Scientist: The target is the YdhG-like domain-containing protein from Chitinophagaceae.
Target sequence: MEYKVSSYIESLPEVESALAAELRSLICTAMPQVQEKFSFKIPFYHYHGMFCYINYLRKTGGIEVCFCRGKDLLLAYPQLQQNGRNMVAGISLFEMKDIQRKSVSEVLHAAAAWQVEAWQQKRSFLRNKHS
Starting antibody, heavy then light chain, each numbered sequentially: VH: DVQLQESGPSLVKPSQTLSLTCSVTGDSITYYIWSWIRKFPGNRLEYMGYVNSNGNKYYNPSLKSRISITRDTSKNQYYLDLNSVTTEDTATYYCANIFAGYWGQGTLVTVSA VL: DIVLTQSPATLSVTPGNSVSLSCRASQSVSNLLHWYQQKSHESPRLLIKYASIRESGIPSRFSGSGSGTDFTLSINSVETEDFGMYFCQQFFLGHITFGGGTKLEIK

Predicted structure:
Amino acid sequence: MEYKVSSYIESLPEVESALAAELRSLICTAMPQVQEKFSFKIPFYHYHGMFCYINYLRKTGGIEVCFCRGKDLLLAYPQLQQNGRNMVAGISLFEMKDIQRKSVSEVLHAAAAWQVEAWQQKRSFLRNKHS
Amino acid sequence: DVQLQESGPSLVKPSQTLSLTCSVTGDSITYYIWSWIRKFPGNRLEYMGYVNSNGNKYYNPSLKSRISITRDTSKNQYYLDLNSVTTEDTATYYCANIFAGYWGQGTLVTVSA
Amino acid sequence: DIVLTQSPATLSVTPGNSVSLSCRASQSVSNLLHWYQQKSHESPRLLIKYASIRESGIPSRFSGSGSGTDFTLSINSVETEDFGMYFCQQFFLGHITFGGGTKLEIK
């Protein structure tokens, strides 16, 4: 368990702390091999490269779980929002019920499956380019 | 607790439009992805399509020219319209959010002359 | 277009015996596969999500395994309440399809 991530989550307002803790649990359970880091002052997750992060929405309140390849999932999971970002898309959560309402677990598992597929395609491309 | 109930005619004539309503209680329809699924007499399930939280739609390609899924957020309802039906469209129709595990009870629609 | 092929189409079993139901995908769906039970005159009931995770309230005699293209639903010591239809469903990148089903019936 990454101490800096635990400390960050505990520092959030009550609702946001609970949301972030639940997201952390979902991420780590869905991908037991995920690498949890504390980067850019937020919890950051690596799984075959940069995968997702948990962000506190200071202006509106709430928590956003952001997927680094979220653009590739937009057609399948319209709850993902780019909000001007190129590849990143996230799901904004304002209360615990939103995790079920926005199917966060389904998006998380789908993003993880796509991350592996995208990583394998990149490895295939680089291998063929060097041959 | 979210609940779904299908309503509409149980008998539709060939070449007509099959129109069904799903009424949602317990939460706002705007929070979820809402699907239509049908079960044929031989117990085969077919995913027909969805309308999402922002109003965007997906239709099964086998139905794309005939299907429309719409919603009315003020009534907390979403709808299925299936055009130009034949007897092969006889099925039990379900409204659902399959990710959250919410299913209606299903409504049998018979297409018969 | 991802086709899910379930086998056998019908499985006759004496209560107390164990069974395995097969679902094969035409291409990899990773672990993005769910199992449903549907009894007569009832709506489908989610049993197993993500190939292997039992839904809350589902008896421990149900288990799922597999990844990629080959998936199995196992029922240890079948009970009379378990008879009915079983469907697999995949959602790889949001393209939802169902298998043709396996009917579990009393021998």
Everything we say about structure or binding here is a computed prediction; no assay stands behind it. We need to decide which designs to keep, so should the light Y50F mutant bind the target worse than the starting antibody, our first working design?

Colleague: No, it is predicted to bind better. Light Y50 is in the second light-chain loop. Its side chain hydrogen-bonds to E106 of the target, both side chain and backbone, and rests against E106 and H109. F50 keeps the resting contacts and loses the hydrogen bonds. The contacts don't explain why that should help. The working design now carries light F50.

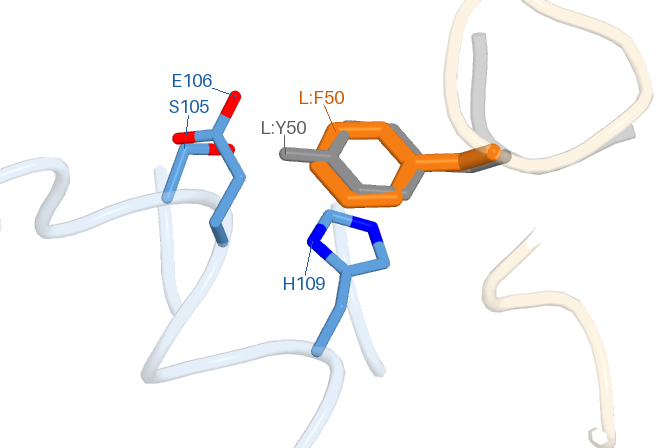
Light Y50F, with the old side chain in gray, the new one in orange and target residues S105, E106 and H109 in blue. The close-ups each come from a single predicted structure, whose polar contacts are dashed; only those that persist from model to model count as bonds in the text.

Scientist: With respect to the target, does the light L32I mutant bind more tightly than the working design?

Colleague: No, binding is predicted to be far weaker. Light L32, in the first light-chain loop, nestles against H109, A110 and A113 of the target. With I32, the model can't place the antibody reliably, so there are no new contacts to compare. Isoleucine is just as greasy as leucine, so the problem may be its shape, but that is only a guess. The working design is unchanged.

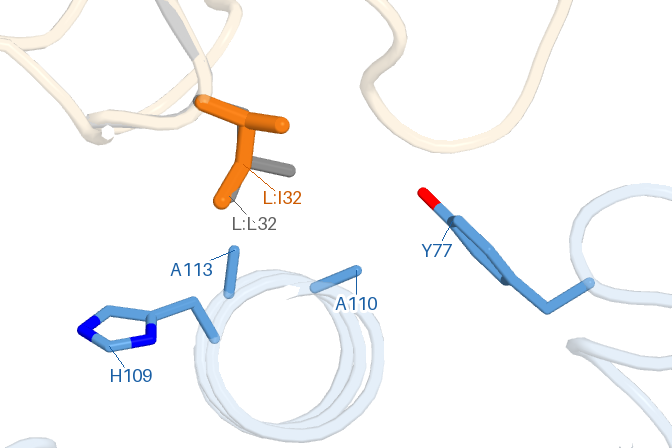
Light L32I, laid onto the earlier design's pose, with target residues Y77, H109, A110 and A113.

Scientist: Next, heavy Y31W + light F50N + light L93M. Should this mutant be considered a downgrade from the working design?

Colleague: Yes, a large one by prediction. Heavy Y31 lies along R101 of the target, light F50 covers E106 and H109, and light L93 touches W114. The mutant has no dependable pose, so none of the three mutations can be blamed individually. One plausible contributor is N50, which swaps a broad ring for a small polar group. We keep the working design.

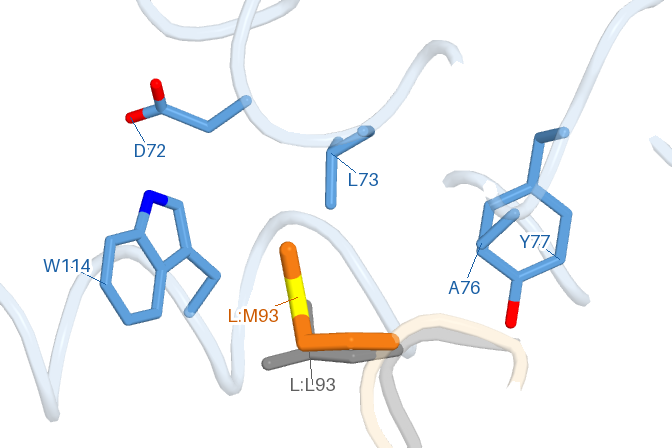
Light L93M, with target residues D72, L73, A76, Y77 and W114.

Scientist: Can you tell me whether heavy Y31D, on its own, improves or worsens binding to the target?

Colleague: It worsens it, according to the prediction. Y31, in the first heavy-chain loop, lies against the target's R101. D31 still touches R101, but no salt bridge appears, and the new negative charge sits close to the target's D98. Repulsion between those like charges probably contributes. The mutation is not carried forward.

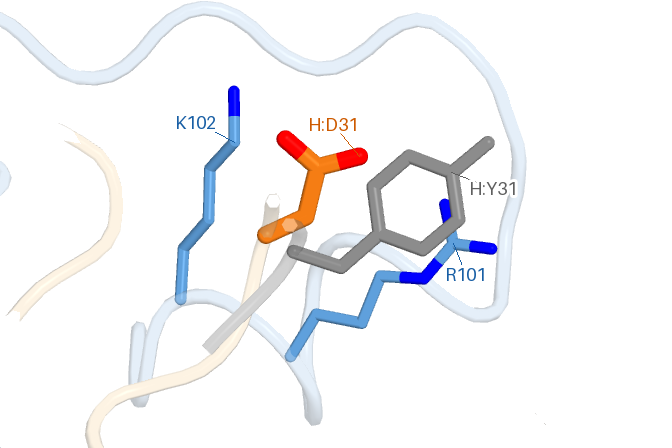
Heavy Y31D, with target residues R101 and K102.

Scientist: What is the net effect on binding when the working design is altered to give heavy Y31I + heavy Y32F + light F50I?

Colleague: A net loss in predicted binding. I31 only grazes R101, where Y31 had lain against it. F32 still covers R101 and reaches K102 as well, and I50 keeps its place on E106 and H109. Elsewhere, heavy Y102 loses its hydrogen bond to the target's Q100, and light L32 loses contact with A113. The weakened contact at position 31 may matter, but the three mutations can't be separated here. The working design stays.

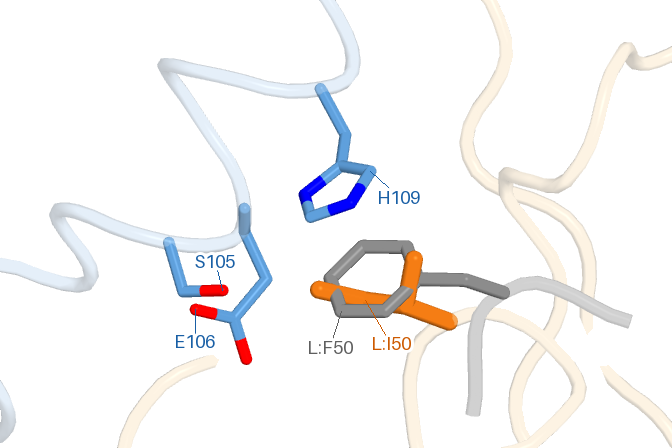
Light F50I, with target residues S105, E106 and H109.

Scientist: Should heavy I33V + heavy F99Y + heavy A100N + light F50Y be considered a gain-of-binding mutant?

Colleague: Yes, it is predicted to gain a great deal. V33 stays on the target's P78, as I33 did. In the third heavy-chain loop, F99 had leaned on E106; Y99 instead hydrogen-bonds to the backbone of A76 and covers A76 and Y77. A100 scarcely met Q100, whereas N100 hydrogen-bonds to the Q100 backbone and to S103. Light Y50 regains its hydrogen bonds to E106, and light H34 adds another. The new polar groups probably help by finding partners, though no single mutation earns the credit. All four join the working design.

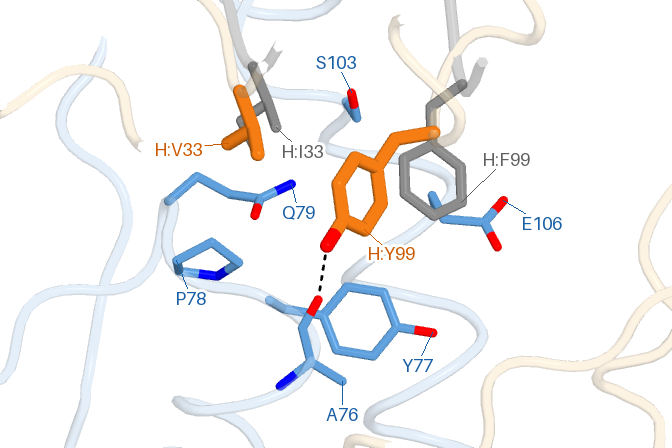
Heavy F99Y and heavy I33V, with target residues A76, Y77, P78, Q79, S103 and E106.

Scientist: Should the light I53E mutant bind the target worse than this working design?

Colleague: Yes, worse, by prediction. Light I53, in the second light-chain loop, only brushes H109 of the target, and E53 makes no lasting contact at all. Swapping a greasy side chain for a charged one that finds no partner is a likely cause, although the contact lost was slight to begin with. I53 stays.

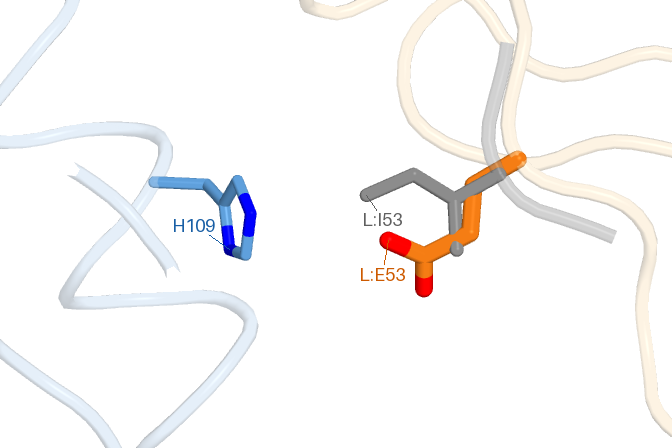
Light I53E, with target residue H109.

Scientist: Does light G94L bind more tightly than the working design?

Colleague: No, predicted binding is essentially unchanged. Light G94, in the third light-chain loop, lightly touches L75 and A76 of the target. L94 lightly touches A76 alone. The larger side chain evidently finds little extra surface to cover, which would fit a neutral result. The working design keeps G94.

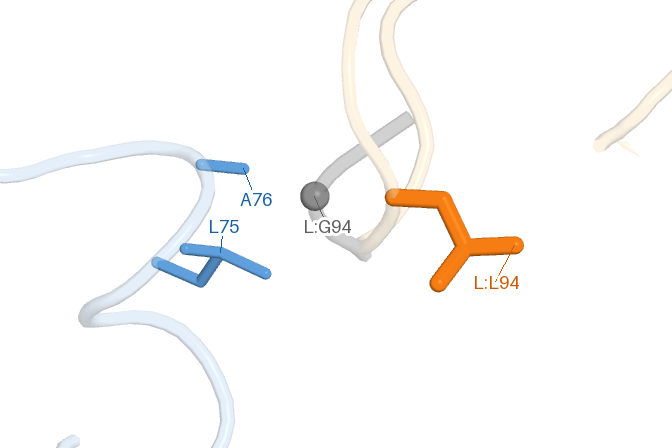
Light G94L, with target residues L75 and A76.

Scientist: And light G94A: should that be considered a downgrade?

Colleague: No, it is essentially a lateral move in the predictions. A94 skims A76, much as G94 did, while heavy Y99 picks up a contact with the target's S103. A single added methyl group is a small change at a spot that contributes little, so a flat result is unsurprising. G94 remains for now.

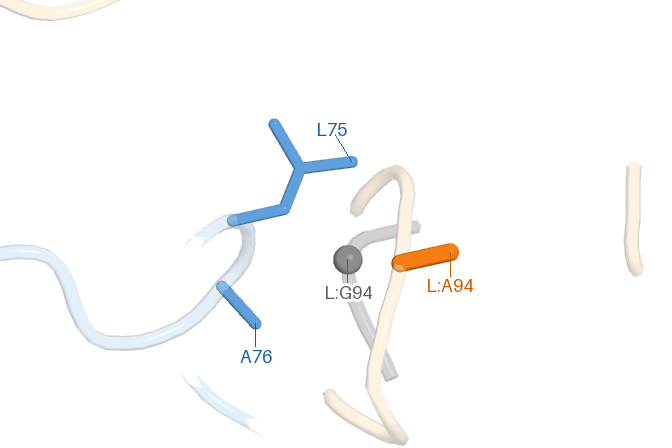
Light G94A, with target residues L75 and A76.

Scientist: Does heavy Y50F + light L32M + light Y50L improve or worsen binding?

Colleague: Neither; it looks neutral by prediction. Heavy Y50 hydrogen-bonds to the backbone of L75 and sits on P78; F50 keeps only P78. M32 holds on to A110 but not H109 or A113. Light L50 loses the hydrogen bonds to E106, yet covers E106, H109 and A110. Around them, light N31 gains A113 and light I53 gains H109, while light F91 trades its contacts with Y77 and E106 for one with A76, and light F92 leaves E117. Gains and losses may roughly cancel. None of the three is adopted.

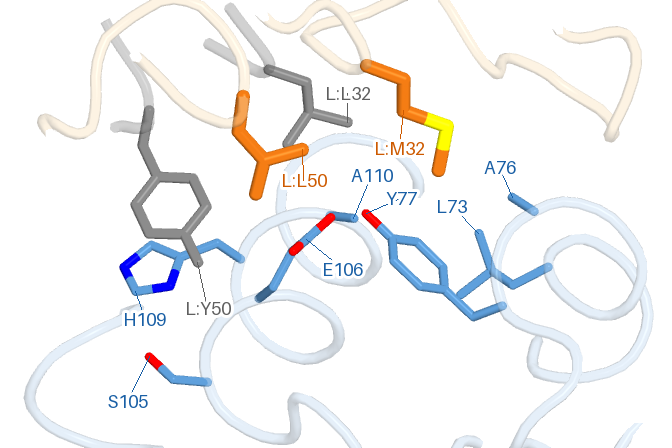
Light Y50L and light L32M, with target residues L73, A76, Y77, S105, E106, H109 and A110.

Scientist: What is the net effect of heavy D27W + heavy Y99V + light Y50V + light G94A?

Colleague: A large net loss in predicted binding, with no trustworthy pose. In the working design, heavy D27 forms a salt bridge with R101, heavy Y99 bonds to the A76 backbone, and light Y50 bonds to E106. Tryptophan and valine can't replace those polar interactions, which is a reasonable explanation for the set as a whole. G94A was neutral alone, so it is an unlikely culprit. The working design holds.

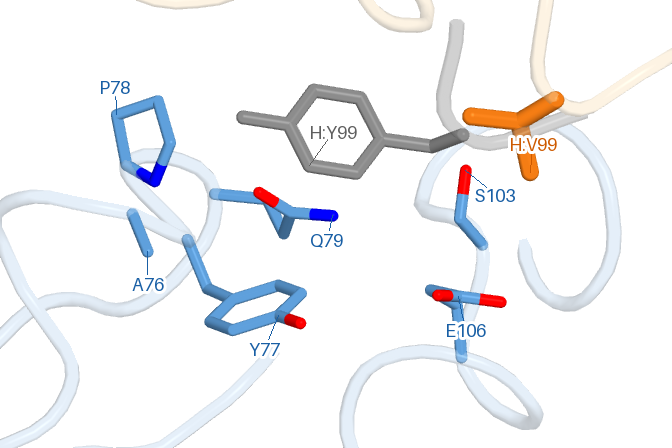
Heavy Y99V, laid onto the earlier design's pose, with target residues A76, Y77, P78, Q79, S103 and E106.

Scientist: Should heavy Y50N + light F91Y + light F92Y + light G94L be considered a gain-of-binding mutant?

Colleague: No, it is predicted to lose binding. N50 has no lasting contact with the target, where Y50 had reached L75 and P78. Y91 bonds to the E106 backbone but gives up Y77. Y92 bonds to E117 but leaves A113 and W114. L94 settles on A76. The whole antibody shifts: heavy Y32 gains Q100 and the R101 backbone, and heavy N54 gains P78, while heavy V33 and N52 lose P78 and heavy Y58 loses L75. Asparagine is probably too short to do Y50's job, but the shift blurs any single cause. Nothing is carried forward.

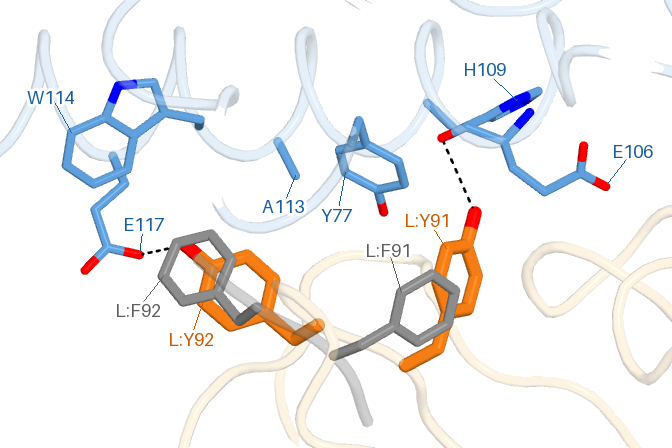
Light F91Y and light F92Y, with target residues Y77, E106, H109, A113, W114 and E117.

Scientist: Should heavy G26A + heavy D27S + light Y50E bind worse than the working design?

Colleague: Yes, far worse, by prediction, and again without a reliable pose. G26 makes no lasting contact with the target, but D27 pairs with R101, and uncharged S27 could not form that salt bridge. Light E50 would put a negative charge where Y50 meets the target's E106. Both charge changes look unfavorable, though the predictions don't separate them. The working design stands.

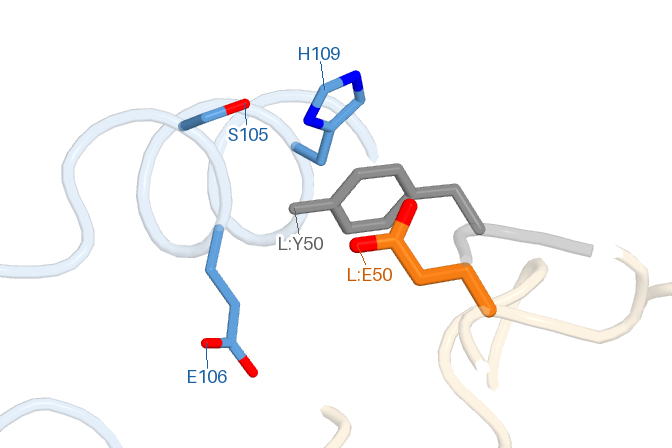
Light Y50E, with target residues S105, E106 and H109.

Scientist: Does heavy Y32R + light I53L + light F92M bind more tightly?

Colleague: No, predicted binding is far weaker, and the pose can't be trusted. Heavy Y32 lies on the target's R101, so R32 would bring two positive charges together, which is a likely problem. Light F92 covers A113, W114 and E117, and M92 gives up its aromatic ring. Light I53 only brushes H109. The three shares can't be told apart, and all are dropped.

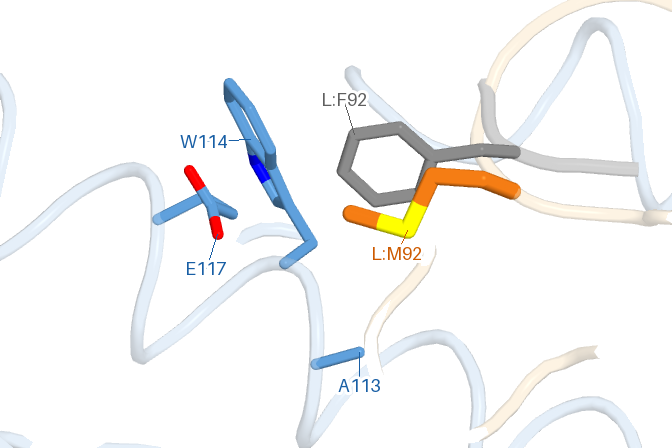
Light F92M, with target residues A113, W114 and E117.

Scientist: Is heavy Y31D + heavy Y32F + heavy S53K + heavy Y102N a downgrade from the working design?

Colleague: Yes, a severe one in the predictions, with no dependable pose. Y31 and Y32 both lie on R101, S53 grazes K102, and Y102 hydrogen-bonds to Q100. K53 would face K102 with a matching positive charge, a plausible source of trouble, and Y31D was already unfavorable alone in the earlier background. How much each mutation costs here is unknown. The working design remains.

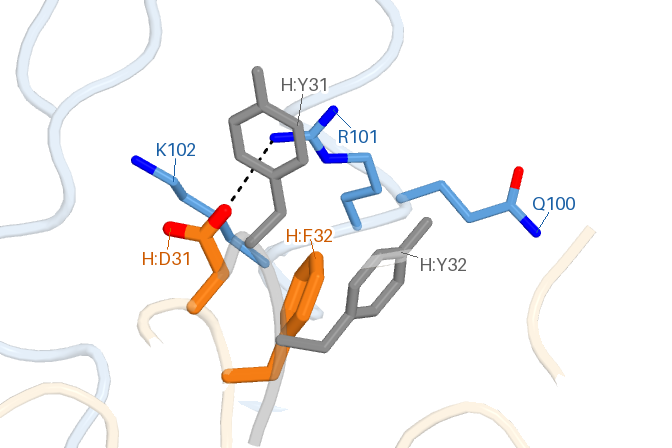
Heavy Y32F and heavy Y31D, with target residues Q100, R101 and K102.

Scientist: Does heavy Y31I, by itself, improve or worsen binding?

Colleague: It worsens it greatly, according to the prediction. I31 still sits against R101, and heavy N54 even gains a hydrogen bond to the target's Q81, so the contacts alone don't account for so large a drop. Losing an aromatic ring beside a positively charged arginine is a possible reason. Y31 stays.

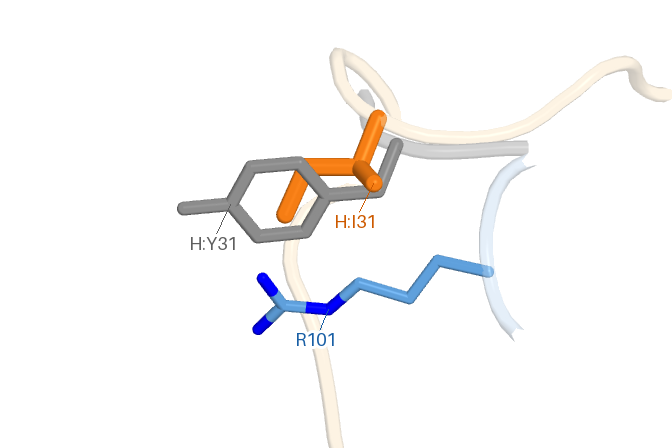
Heavy Y31I, with target residue R101.

Scientist: What is the net effect of light L32I + light F91S + light G94A?

Colleague: A net gain in predicted binding. I32 keeps H109, A110 and A113. S91 keeps its backbone hydrogen bond to Y77 and adds one from its side chain, while giving up F91's contact with E106. A94 still only skims L75 and A76. Heavy Y99 gains S103 and light S30 gains E117, but heavy Y50, light H34 and light Y50 each lose a hydrogen bond. A small polar side chain may suit position 91 better than a greasy ring beside charged E106. L32I was harmful alone in an earlier background, so its effect seems to depend on context. All three mutations enter the working design.

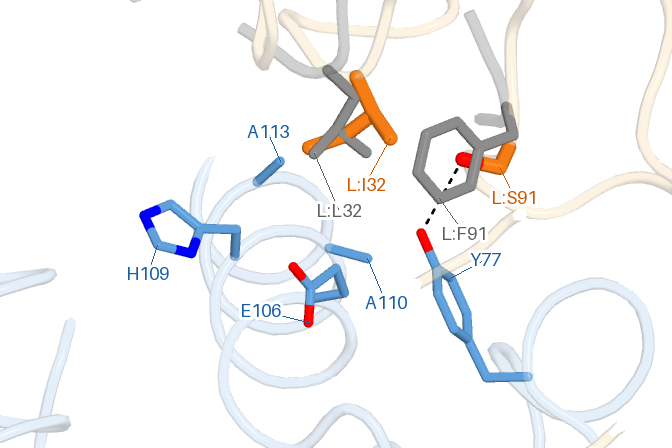
Light L32I and light F91S, with target residues Y77, E106, H109, A110 and A113.

Scientist: So which design is the overall best?

Colleague: That mutant, predicted to bind far better than the starting antibody. It differs from the start by heavy I33V, F99Y and A100N, and light L32I, F91S and G94A.
Final design: VH: DVQLQESGPSLVKPSQTLSLTCSVTGDSITYYVWSWIRKFPGNRLEYMGYVNSNGNKYYNPSLKSRISITRDTSKNQYYLDLNSVTTEDTATYYCANIYNGYWGQGTLVTVSA VL: DIVLTQSPATLSVTPGNSVSLSCRASQSVSNILHWYQQKSHESPRLLIKYASIRESGIPSRFSGSGSGTDFTLSINSVETEDFGMYFCQQSFLAHITFGGGTKLEIK

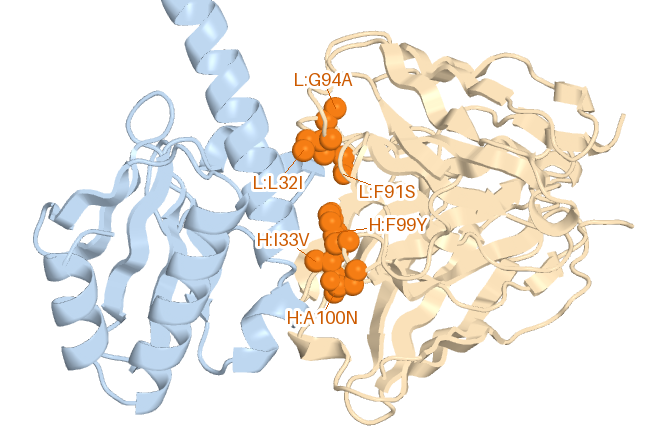
The whole final complex, with the target in pale blue, the antibody in pale orange and the side chains that differ from the start as orange spheres.

Scientist: What does this target want from a binder?

Colleague: On the heavy chain, the predictions most clearly favor tyrosine at 31, beside R101: aspartate and isoleucine each lost binding alone. They also favor D27 for its salt bridge with R101, an uncharged aromatic at 32, a small greasy residue at 33 against P78, Y99 on A76 and Y77, and N100 by Q100, though those positions were tested only in combinations.

On the light chain, they favor a greasy residue at 32 against the target's alanines, with the best choice depending on context. Position 50 accepts tyrosine or phenylalanine. Isoleucine is preferred over glutamate at 53, serine looks good at 91, and phenylalanine at 92 covers A113 and W114. Position 94 is forgiving.

What to avoid, as a cautious inference, is added positive charge near R101 and K102, or added negative charge near D98 and E106.